# Tuning a nanobody against hypoxia-inducible factor-proline dioxygenase

The target, hypoxia-inducible factor-proline dioxygenase: MVACYPGNGTGYVRHVDNPNGDGRCVTCIYYLNKDWDAKVSGGILRIFPEGKAQFADIEPKFDRLLFFWSDRRNPHEVQPAYATRYAITVWYFDADERAKAKEKYLTGEKGVRVELNKPNLVNKDV

The starting nanobody, numbered sequentially along its chain: ELQLVESGGGLVQAGGSLTVSCAASGRIDNIFLMGWSRQAPGKERELVAGILFNGATIYADSVKGRFTISRDNAKNTLYLQMNSLKPEDTAMYYCAAIRDTDTGIILVENMPYWGQGTQVTVSG

All structures and binding outcomes here were predicted by a model, not measured.

## 1. Positions 103 and 109

The first design made two swaps in the binder's CDR3 loop: T to Q at position 103 and E to G at position 109. The model could not reliably place the starting nanobody on the target, so neither old residue had known contacts.

Predicted affinity decreased. The placement stayed uncertain, leaving no structural explanation, and the starting sequence remained the working design.

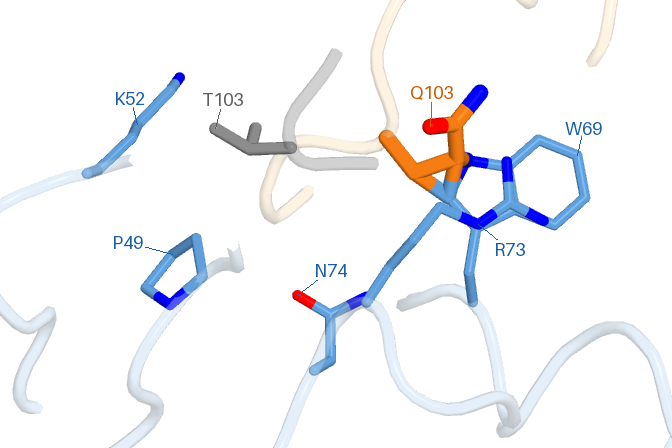
T to Q at position 103, with the old side chain in gray, the new one in orange, and target residues including P49, K52 and N74 in blue. Each close-up shows one of several predicted models, with close polar atoms joined by dashes; only those that persist from model to model count as bonds in the text.

## 2. Position 33

This design swapped L to I at position 33, in CDR1, where the leucine had no established partner on the target.

The swap was expected to hurt and was dropped. Isoleucine is the same size as leucine but branches closer to the backbone. With the complex still unresolved, there was no telling whether that mattered.

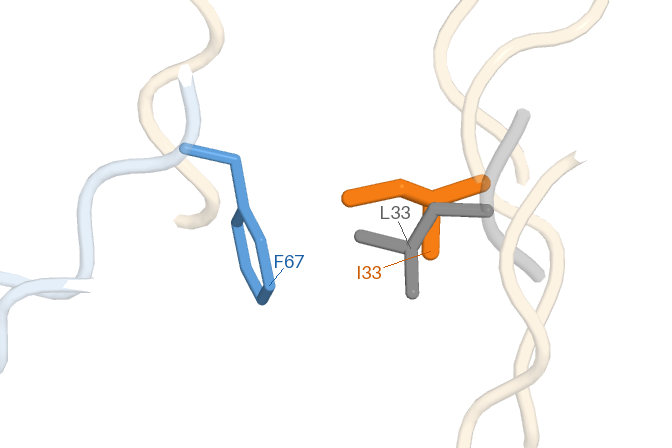
L to I at position 33, shown with the target's F67.

## 3. Positions 53 and 109

Next came F to R at position 53, in CDR2, together with E to D at position 109. Neither original residue could be assigned a contact.

Predicted affinity was lower, and no dependable binding geometry emerged. Either trading an aromatic ring for a positive charge or shortening the acidic side chain could have been responsible. Neither swap was kept.

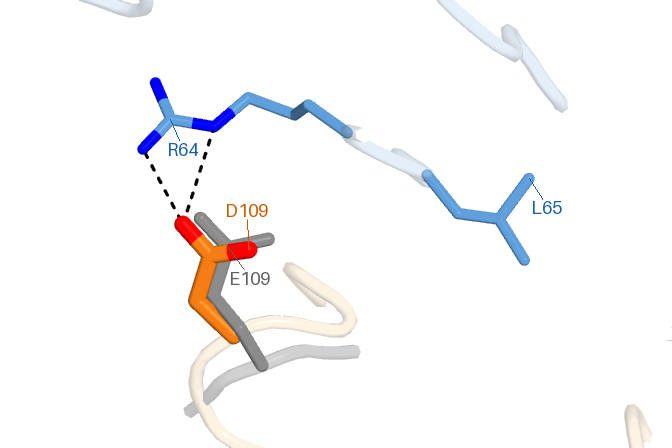
E to D at position 109, shown with the target's R64 and L65.

## 4. Position 105

The swap of I to T at position 105 made a hydrophobic CDR3 residue smaller and more polar. What the isoleucine touched was unknown at this stage.

The design had lower predicted affinity and was set aside. Losing nonpolar surface was a possible cause, but the model offered no trustworthy contacts to support it.

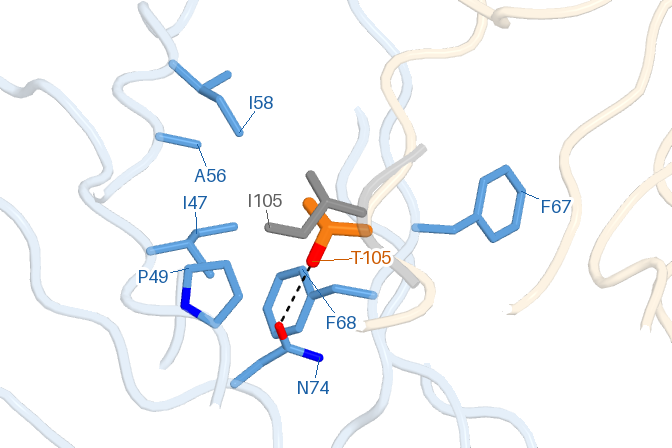
I to T at position 105, shown with target residues including I47, P49 and F67.

## 5. Position 109

Here the only swap was E to Y at position 109, putting an aromatic ring in place of a glutamate whose partners were still undefined.

Predicted affinity decreased, so the glutamate stayed. The nanobody again found no clear position on the target, which left the reason open, though this time the loss could be traced to position 109 alone.

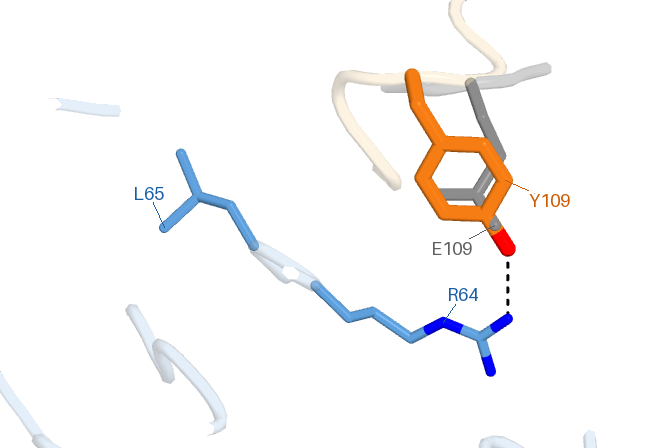
E to Y at position 109, shown with the target's R64 and L65.

## 6. Positions 58 and 106

This design combined I to Y at position 58, in CDR2, with I to R at position 106, in CDR3. Neither isoleucine had a reliable location relative to the target.

The pair was expected to hurt. The modelled complex was too uncertain to say why, and the starting sequence continued as the working design.

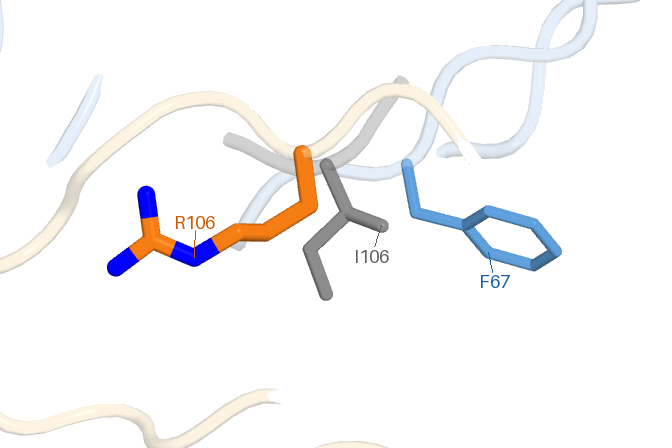
I to R at position 106, shown with the target's F67.

## 7. Position 54

In CDR2, a swap of N to F at position 54 replaced a small polar amide with a hydrophobic ring. The asparagine had no identifiable contacts.

Predicted affinity increased, and the model now placed the nanobody with confidence. The binder's F54 rested against the target's V26 and Y92. A valine and a tyrosine ring offer a largely nonpolar surface, which phenylalanine probably covered better than asparagine could, giving the loop an anchor. This became the working design.

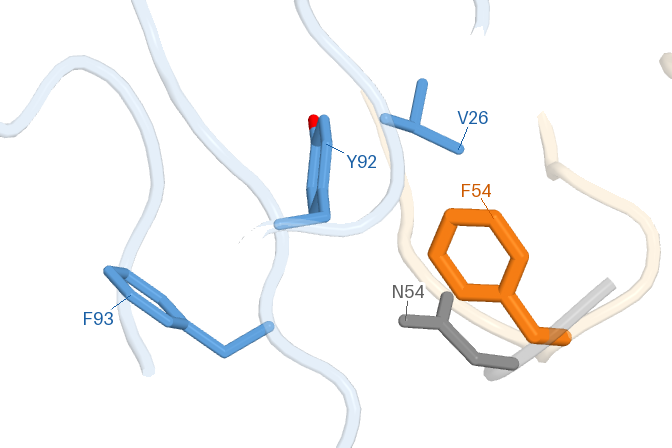
N to F at position 54, shown with the target's V26, Y92 and F93.

## 8. Position 100

With F54 in place, the next swap was D to L at position 100, in CDR3. The aspartate only grazed the target's W69.

Predicted affinity was lower, and the model lost its confidence in where the nanobody sat. Leucine beside tryptophan is usually a reasonable match, so the known contacts did not explain the result. The working design kept D100.

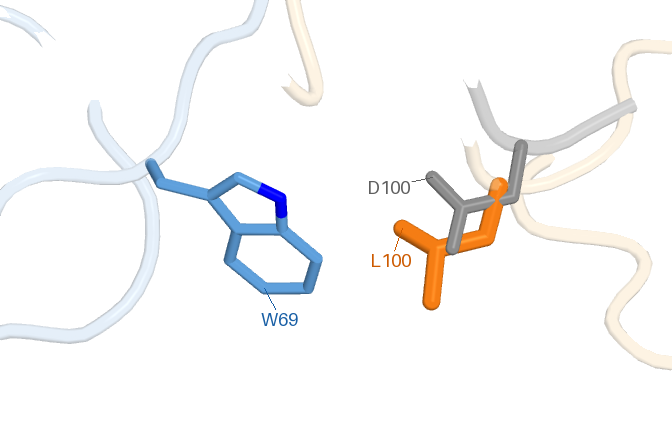
D to L at position 100, shown with the target's W69.

## 9. Positions 99 and 112

Two CDR3 swaps came together: R to K at position 99 and P to D at position 112. Neither old residue touched the target consistently.

The pair was expected to help, and both swaps entered the working design. K99 and D112 made no lasting target contact either, but the interface shifted elsewhere. The binder's L33 settled against the target's F67, while its L52 lost contact with the target's Y92 and its I58 with F67. The benefit was probably indirect, perhaps through the shape of CDR3, and could not be credited to either swap alone.

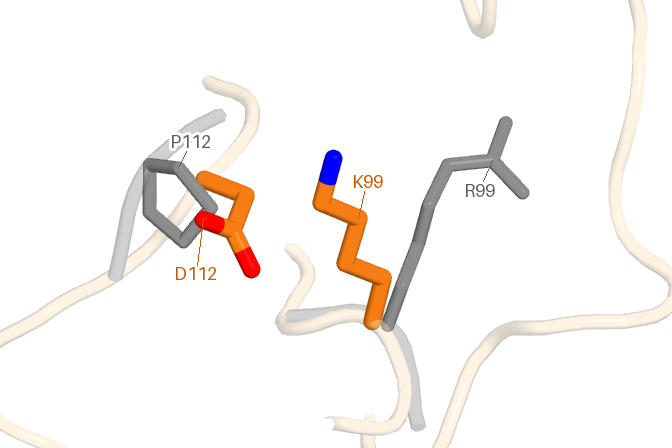
R to K at position 99 and P to D at position 112, with no target residue near enough to be drawn.

## 10. Position 103

This design swapped T to Y at position 103. The threonine lay against the target's P49 and made a backbone hydrogen bond to the target's N74.

Predicted affinity decreased. Y103 gave up both interactions and leaned on the target's K52, which in turn lost its salt bridge to the binder's D102. The ring was probably too bulky for the space threonine occupied, disturbing its neighbor as it found room. T103 was retained.

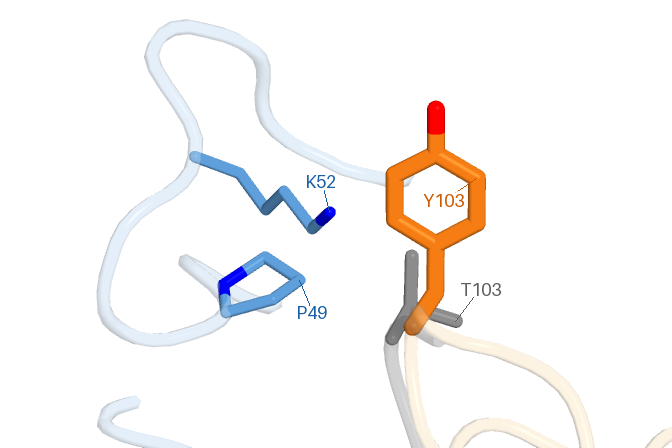
T to Y at position 103, shown with the target's P49 and K52.

## 11. Position 54

The swap of F to E at position 54 replaced the ring that sat on the target's V26 and Y92 with an acidic side chain.

Predicted affinity was lower. E54 merely brushed Y92, and the binder's neighboring F53 came away from the target's W69. Burying a charge against nonpolar surface is costly, and with both asparagine and glutamate trailing phenylalanine, this patch appeared to prefer a hydrophobic partner. F54 stayed.

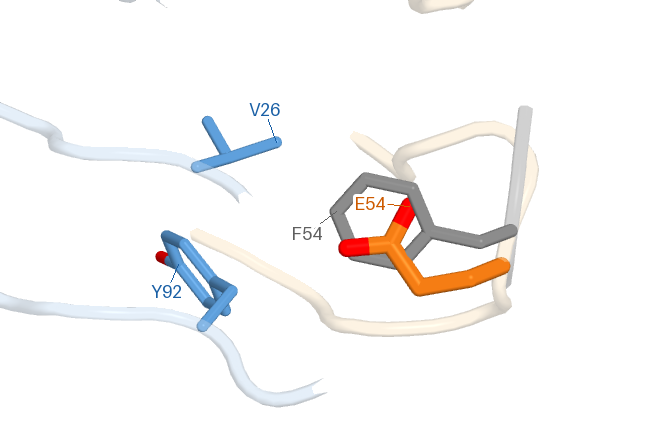
F to E at position 54, shown with the target's V26 and Y92.

## 12. Position 33

In CDR1, L to G at position 33 removed a side chain that had been touching the target's F67 since design 9.

This swap was expected to hurt. G33 had no persistent contact with the target, although the binder's I58 returned to F67. That exchange apparently did not make up for the leucine, and glycine may also have loosened the loop. The working design kept L33.

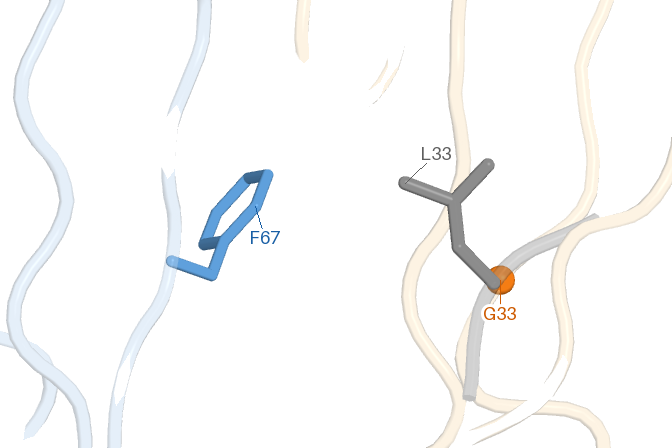
L to G at position 33, shown with the target's F67.

## 13. Position 100

The swap of D to L at position 100 came up again, now in a working design carrying K99 and D112. Here the aspartate had no stable contact with the target.

Predicted affinity increased greatly, and the swap was carried forward. L100 pressed against the target's W69, while the binder's L33 eased away from the target's F67. Covering the broad tryptophan ring with a hydrophobic side chain likely supplied the gain.

Yet the same swap had lowered predicted affinity in design 8. The two backgrounds differed only at positions 99 and 112, so one or both of those swaps may have let CDR3 present the leucine productively.

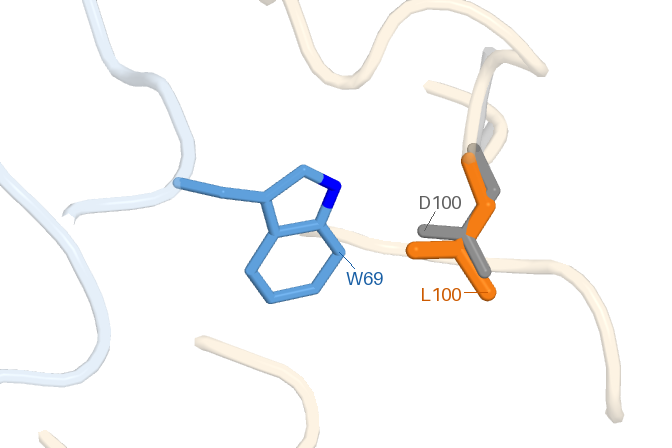
D to L at position 100, shown with the target's W69.

## 14. Positions 33 and 109

This design paired L to I at position 33 with E to Q at position 109. L33 now only skimmed the target's F67, whereas E109 lay along the target's R64 and formed a salt bridge with it.

Predicted affinity was far lower. I33 still skimmed F67 and Q109 still lay along R64, but the salt bridge was gone, and the binder's I106 no longer rested on F67. Losing the charge pair was a plausible cause, since glutamine is similar in shape to glutamate but neutral. However, the swap at position 33 had been unfavorable by itself in design 2 and may have contributed. Both were discarded.

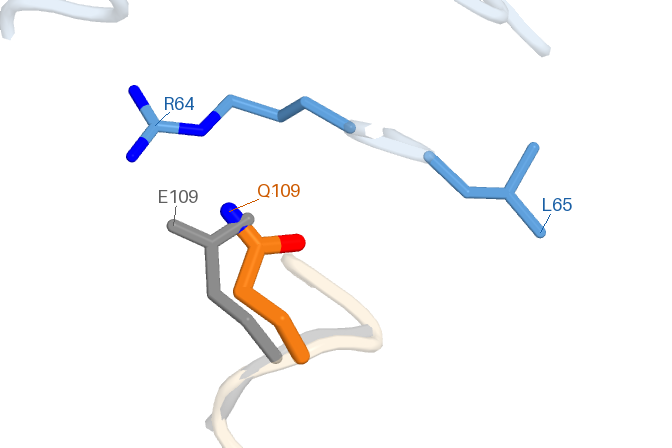
E to Q at position 109, with the old binder overlaid on the new pose and the target's R64 and L65 shown.

## 15. Position 107

The next swap was L to Q at position 107, in CDR3. The leucine nestled against the target's R64 and L66.

Predicted affinity decreased sharply. Q107 formed a hydrogen bond to R64 but lost the close packing against both residues. Leucine probably suited the nonpolar surface formed by L66 and the hydrocarbon stem of the arginine, and a hydrogen bond competing with water was likely poor compensation. L107 remained.

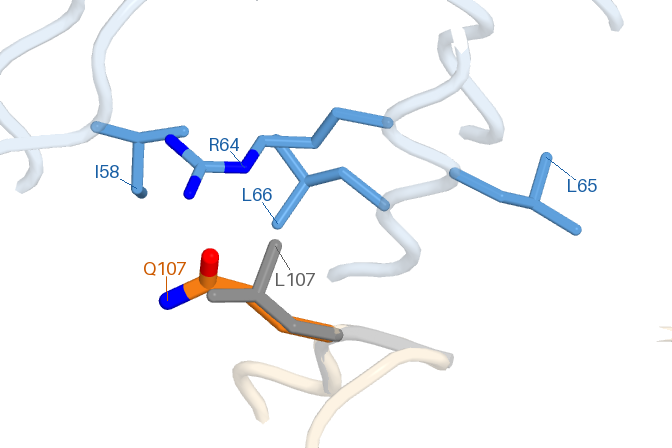
L to Q at position 107, shown with the target's I58, R64, L65 and L66.

## 16. Positions 54 and 106

This design joined F to I at position 54 with I to G at position 106. F54 covered the target's V26 and Y92, while I106 both rested on the target's F67 and shared a backbone-to-backbone hydrogen bond with it.

The pair was expected to hurt badly, and the nanobody could no longer be placed reliably. Isoleucine may have covered less of the patch than the ring did. Glycine can still form backbone hydrogen bonds, but it adds flexibility and has no side chain to pack. The two effects could not be separated, and neither swap was kept.

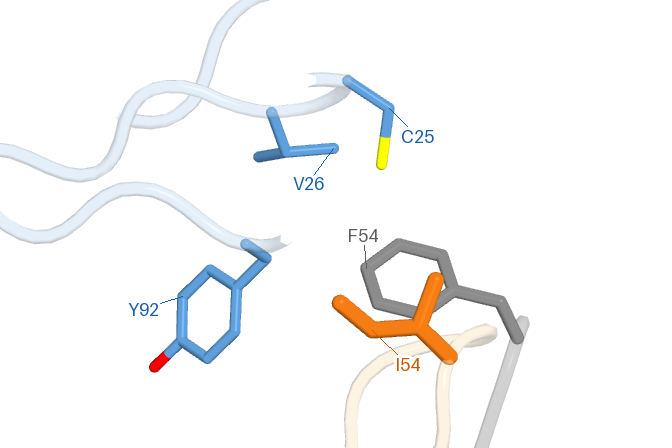
F to I at position 54, shown with the target's C25, V26 and Y92.

## The best design

Design 13 was the best overall, with far higher predicted affinity than the start and a confidently modelled interface. It carried N to F at position 54, R to K at position 99, D to L at position 100 and P to D at position 112.

Its sequence: ELQLVESGGGLVQAGGSLTVSCAASGRIDNIFLMGWSRQAPGKERELVAGILFFGATIYADSVKGRFTISRDNAKNTLYLQMNSLKPEDTAMYYCAAIKLTDTGIILVENMDYWGQGTQVTVSG

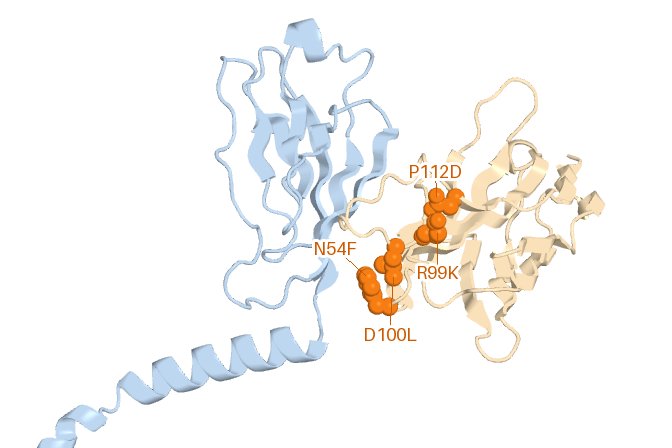
The whole final complex, with the target in pale blue, the binder in pale orange, and side chains that differ from the start as orange spheres.

## What this target wants from a binder

The predictions favored hydrophobic side chains over the target's strands. Phenylalanine was the preferred residue tried at binder position 54, covering the target's V26 and Y92, with the binder's A56 also touching Y92. The binder's F53 and L100 met the target's W69, though the leucine was expected to help only once K99 and D112 were present. The binder's F32, L52, I106 and V108 gathered around the target's F67, and its I105 met the target's I47.

CDR3 also supplied the polar interactions. Its I106 and V108 paired backbone to backbone with the target's F67 and L65, respectively, and its acidic D102 and E109 formed salt bridges with the target's K52 and R64. Within that stretch, the predictions favored a compact threonine at position 103, beside the target's P49 and N74, and a nonpolar leucine at position 107, against the target's R64 and L66.

They argued against polar side chains at binder positions 54 and 107, a bulky ring at 103, glycine or isoleucine at 33 and, less conclusively, losing the glutamate at 109 or the isoleucine at 106.